Student: The target is ribosomal RNA small subunit methyltransferase E from Streptococcus, possibly just one domain of it: MQQYFIKGQVENPVIIKDKDAVKHMFNVMRLTEDDQVVLVFEDGIKHLARVTDRENHVFEVIEDLADNVEMPVSVTIASGFPKGDKLELVTQKATELGAQAIWAFPADWSVVKWDGKKLAKKEDKLAKIALGAAEQSKRNRVPEVRLFEKKGGISIRIS

The starting design is an 89-residue minibinder: EEQVIIPITKDTSRRELLRQILPYLAQERGHIVLFFGDPDDSGFGFLLALVELRAIARRRKSGRDSRRIRDRDIAVLLPEFLPFFRRSR

How does it sit?

Tutor: All the structures and outcomes here come from computation, not from measurement. The binder's second strand pairs with a target strand, with binder I32, L34 and F36 making backbone hydrogen bonds along target S74 to G80. Its second helix lays F46, L47 and L50 on a largely hydrophobic patch that includes target I77, V90, A94 and L97. The loop between them reaches target P82, K83 and W109, and binder E80 forms a salt bridge with target K93. This design is our first template, the running best on which swaps are made.

Student: What happens in the first round, with E28->F + P39->T in the binder?

Tutor: It ranks far worse. F28 rests on target P72 as the glutamate does, but T39 gives up proline's packing on target G80 and P82, and binder D40 loses its hydrogen bond to target K83. Proline's rigidity may hold this loop in shape.

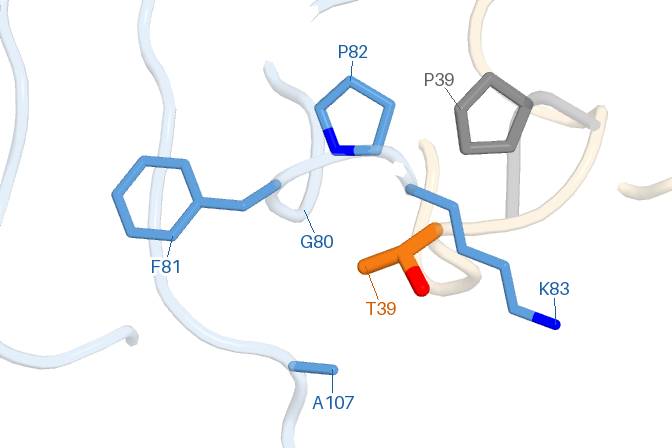
P39->T near target G80, P82 and K83, with the old binder laid onto the new pose, the old side chain gray, the new one orange and target residues blue. The close-ups each come from a single predicted structure, whose polar contacts are dashed; the description keeps to bonds found in a majority of the models.

Student: And Q3->M + L34->F?

Tutor: The ranking hardly moves, so the template stays. M3 still touches target I158, though without glutamine's hydrogen bond. F34 keeps leucine's backbone bonds and its contact with target V75 and I77, suggesting there is room for a larger hydrophobic group.

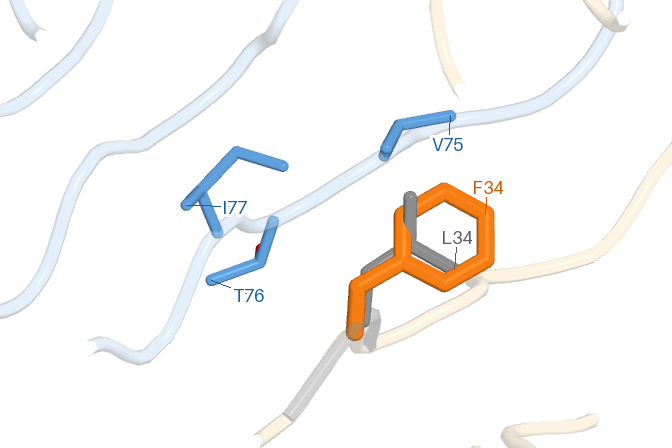
L34->F beside target V75, T76 and I77.

Student: How about I32->L + L34->I?

Tutor: That pair underperforms in silico. The strands stay paired and L32 gains contact with target V73, but binder Q3 and D40 lose hydrogen bonds to the target backbone. Contacts at the swapped positions don't explain the drop.

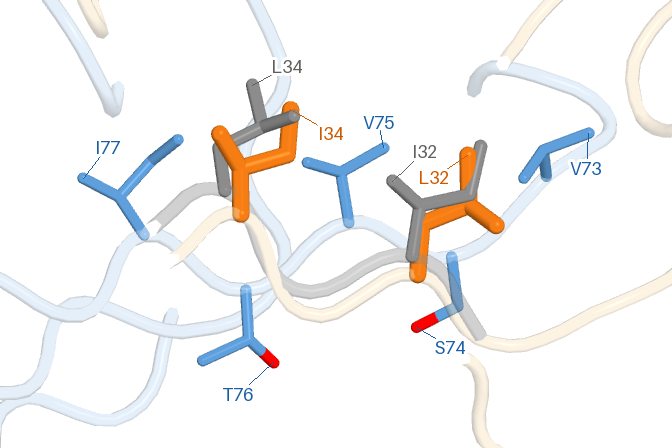
I32->L + L34->I along target V73 to I77.

Student: What does H31->N + E80->K do?

Tutor: It ranks about level with the template, which stays. N31 hydrogen-bonds to target S74 where histidine bonds to T76. K80 has no lasting target contact, so the salt bridge with target K93 is gone and appears dispensable.

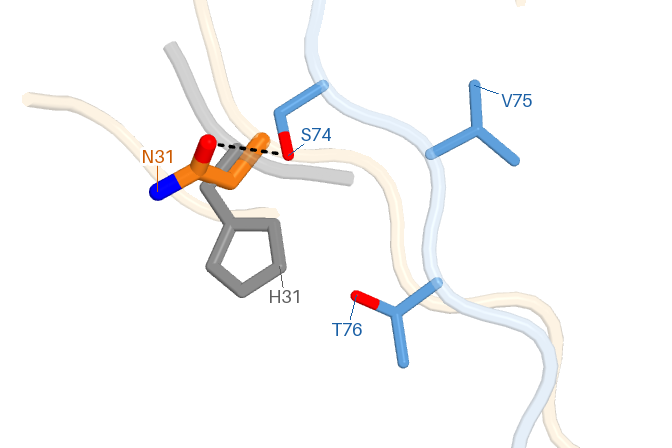
H31->N beside target S74, V75 and T76.

Student: And G30->R + F46->I?

Tutor: This is expected to hurt. R30 keeps the backbone bond to target S74, and I46 still meets target I77 and V90. The binder's loop rearranges, with P39 and D40 leaving target P82 while D40 gains a salt bridge to target K83. Isoleucine may fill the patch less well than a ring, or position 30 may need glycine's flexibility.

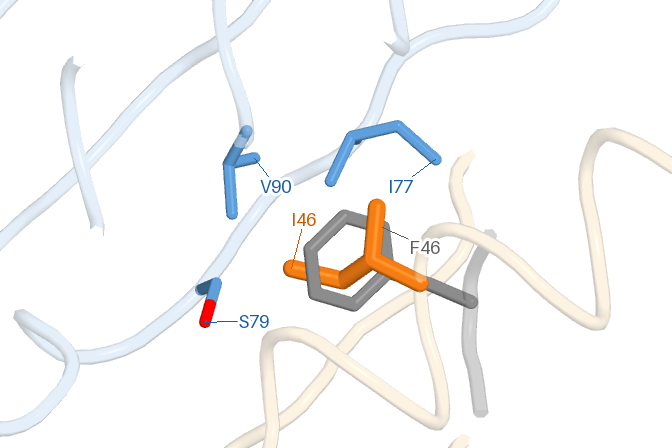
F46->I near target I77, S79 and V90.

Student: What about L34->V + E80->S?

Tutor: It ranks far worse, and no reliable pose emerges to show new contacts. Since losing E80 is tolerated in round four, suspicion falls on valine, which may be too short to replace leucine against target V75 and I77.

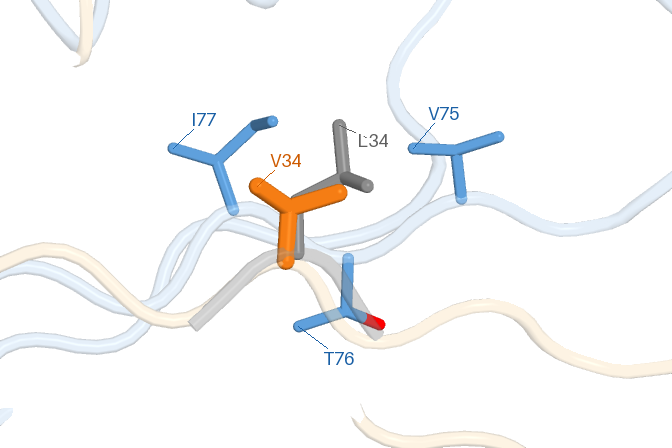
L34->V with target V75, T76 and I77.

Student: How does E28->F + I32->L fare?

Tutor: It underperforms the template in silico. F28 leaves target P72 and only grazes V73, while L32 loses the backbone bonds to target S74 and T76. This end of the pairing seems to loosen. Both swaps also appear in earlier setbacks, though neither is tested alone.

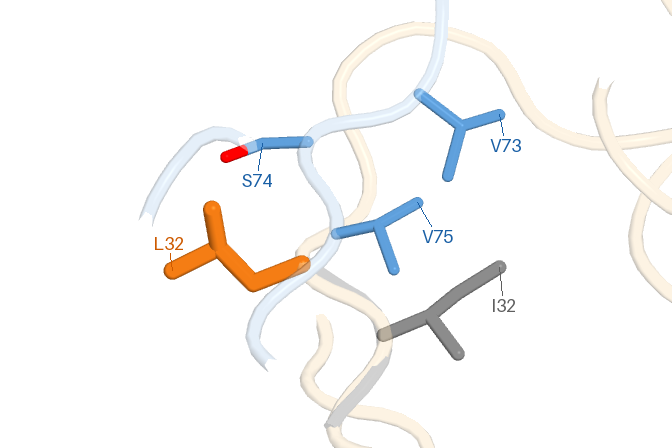
I32->L beside target V73, S74 and V75.

Student: And F35->G + D38->L?

Tutor: Those are expected to hurt badly, and the binder cannot be placed with confidence. In the template, F35 lies against target F105 and K151, and D38 hydrogen-bonds to target W109. Glycine could destabilize the strand and leucine's side chain cannot hydrogen-bond, so either may be responsible.

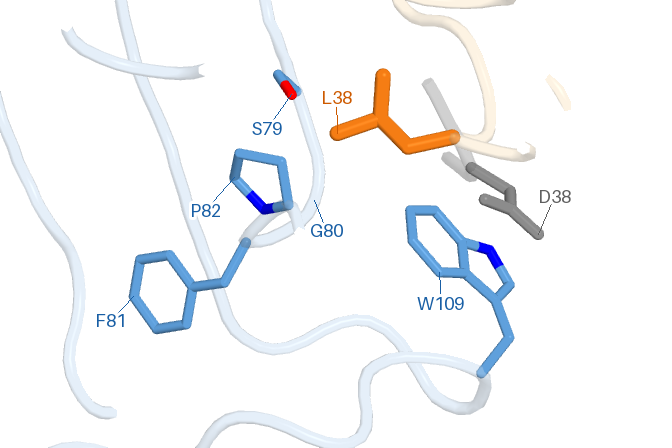
D38->L with target G80, P82 and W109.

Student: What comes of L34->V + F81->V?

Tutor: The design ranks far worse, again without a trustworthy pose. Both swaps shrink hydrophobic side chains that touch the target in the template, L34 at V75 and I77, and F81 at L89 and V90. A second collapse with V34 strengthens the case against it without isolating it.

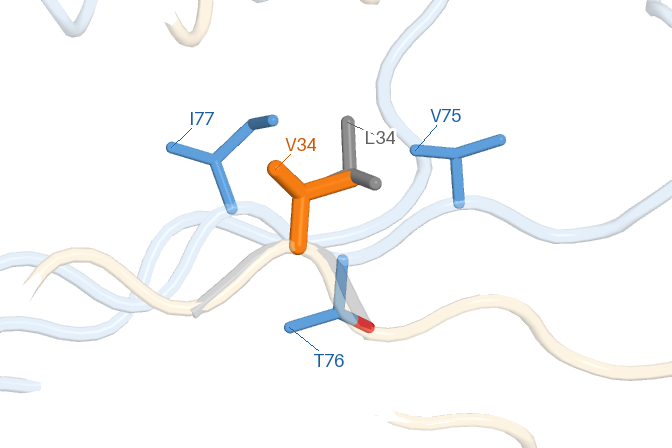
L34->V with target V75, T76 and I77.

Student: How about V33->I + F35->Q?

Tutor: It outperforms the template in silico and takes its place. I33, like valine, only brushes the target. Q35 keeps contact with target F105 and trades K151 for A78. Nearby, binder F36 gains target I77, and binder G37 adds a backbone hydrogen bond to target G80, although P39 and D40 lose some loop contacts. The pairing may settle in more fully, but the credit belongs to the two swaps together.

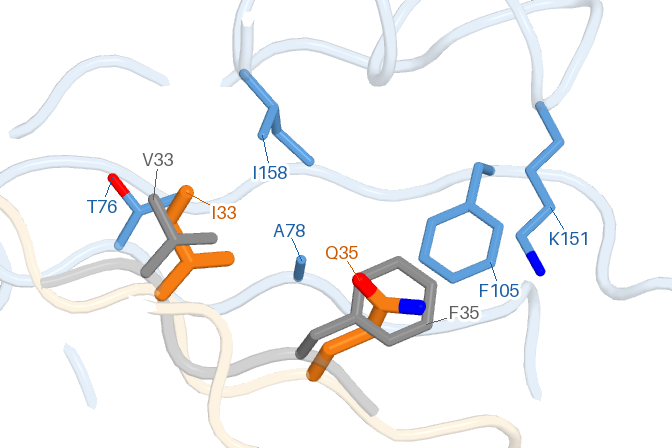
V33->I + F35->Q near target T76, A78, F105, K151 and I158.

Student: On that template, what does G37->T + G43->A do?

Tutor: It underperforms by a wide margin in silico. T37 loses the backbone bond to target G80, and binder D38 lets go of target P82 and K83. Position 43 has no stable target contact either way. The loop probably needs a shape that glycine adopts more easily, at one or both sites.

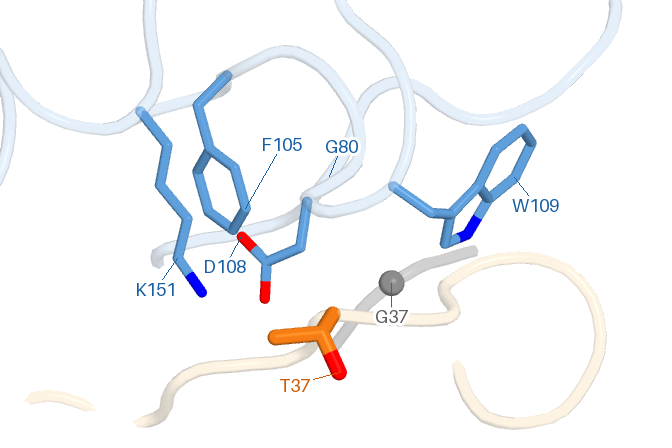
G37->T near target G80, F105, D108 and K151.

Student: And F36->H + L50->V?

Tutor: That ranks far worse, and the pose shifts. H36 keeps its backbone bonds but loses target I77. V50 still reaches target I77 and L97, but not V75, A94 or A99. A more polar ring and a shorter side chain plausibly leave the hydrophobic patch poorly covered.

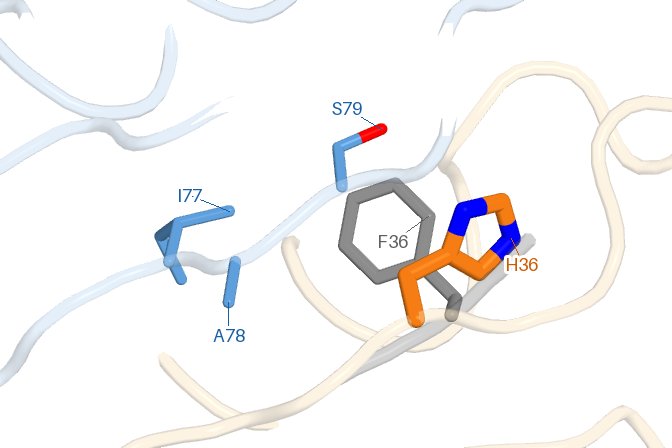
F36->H beside target I77, A78 and S79.

Student: What about L48->R + V51->N?

Tutor: This pair is expected to help, and it is carried forward into the template. Neither leucine nor arginine at 48 holds a target contact, and N51 only skims target L97, which valine packs against. Binder F46 gains target A94, while binder E80 and F81 lose their hold on target K93. The contacts don't clearly explain the gain; polar side chains may simply suit exposed parts of this helix.

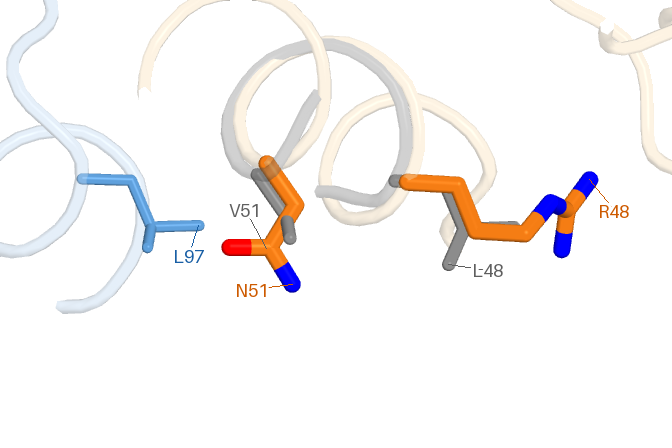
L48->R + V51->N with target L97.

Student: How does F36->Y + A57->L turn out?

Tutor: It ranks far worse than the new template. L57 adds target P72 to alanine's contact with M71, but Y36 loses the packing on target I77 and S79 and the backbone bond to G80. Binder G37 and D38 lose their hydrogen bonds too. Tyrosine's hydroxyl may fit poorly in this hydrophobic site.

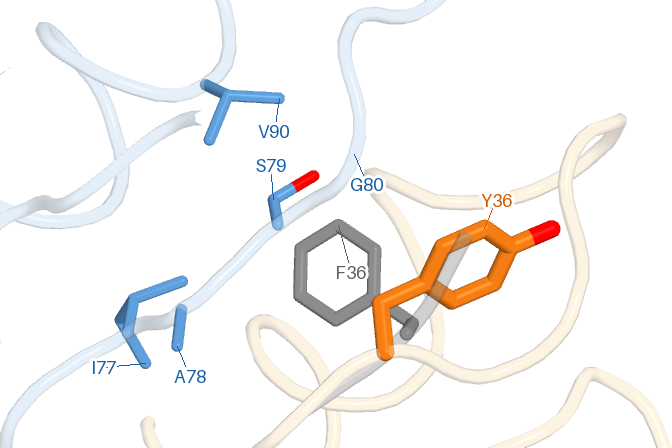
F36->Y near target I77, S79, G80 and V90.

Student: And H31->N + F36->Y?

Tutor: It too underperforms heavily in silico. N31 touches target S74 but loses T76. Y36 keeps target S79 this time, yet again loses I77 and G80, and the same loop bonds break. With N31 tolerated in round four, tyrosine is the likelier cause.

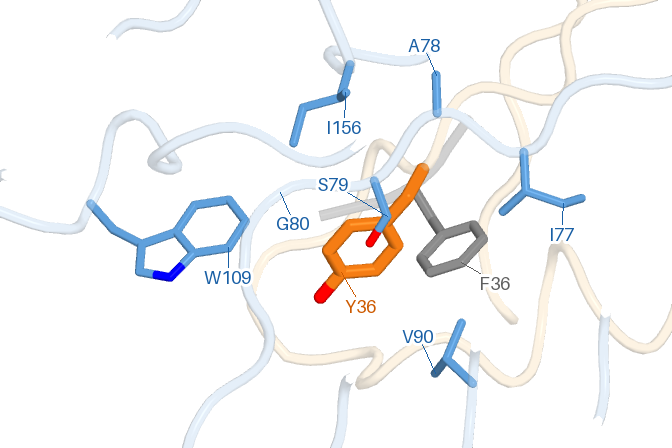
F36->Y among target I77, S79, G80, V90 and W109.

Student: What does Y24->F + L34->I give?

Tutor: It ranks about the same, so the template stands. Either ring at 24 makes only glancing contact with target V73. I34 keeps the backbone bonds and target I77 but drops V75. Isoleucine thus seems acceptable here, which points toward I32->L as the trouble in round three.

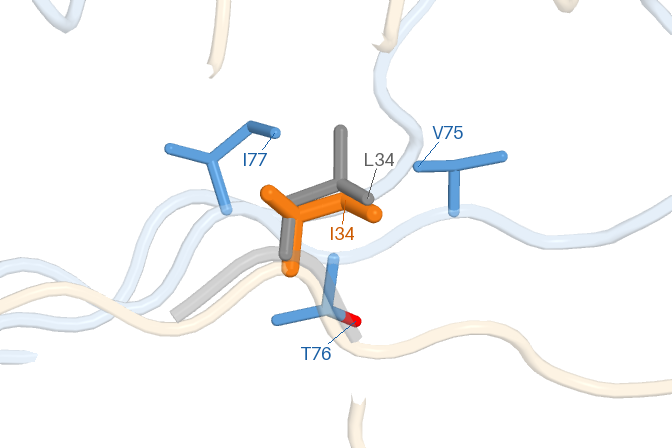
L34->I beside target V75, T76 and I77.

Student: Which design is best overall?

Tutor: The one carrying V33->I + F35->Q + L48->R + V51->N. It ranks far better than the start, and its interface is predicted with confidence: EEQVIIPITKDTSRRELLRQILPYLAQERGHIILQFGDPDDSGFGFLRALNELRAIARRRKSGRDSRRIRDRDIAVLLPEFLPFFRRSR

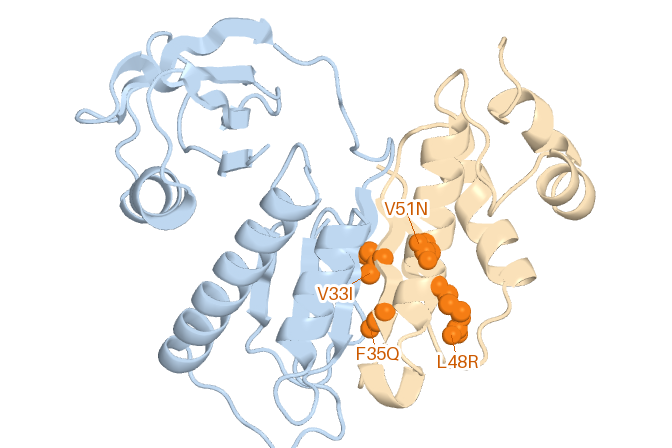
The whole final complex, with the target pale blue, the binder pale orange and side chains that differ from the start as orange spheres.

Student: So what does this target want from a binder?

Tutor: The predictions favor backbone pairing along target S74 to G80, through binder positions 30, 32, 34, 36 and 37, with hydrophobic cover beside it. On the binder, that means isoleucine at 32, leucine at 34 (phenylalanine or isoleucine seems tolerable), phenylalanine at 36, and F46 and L50 over the patch around target I77 and A94. They also favor I33 together with Q35, and polar R48 together with N51, while the salt bridge to target K93 looks optional.

Designs rank worse when they shrink binder position 34 or 50 to valine, put histidine or tyrosine at 36, or replace G37, D38 or P39 in the loop. Every swap comes with a partner, so these preferences at single positions remain inferences.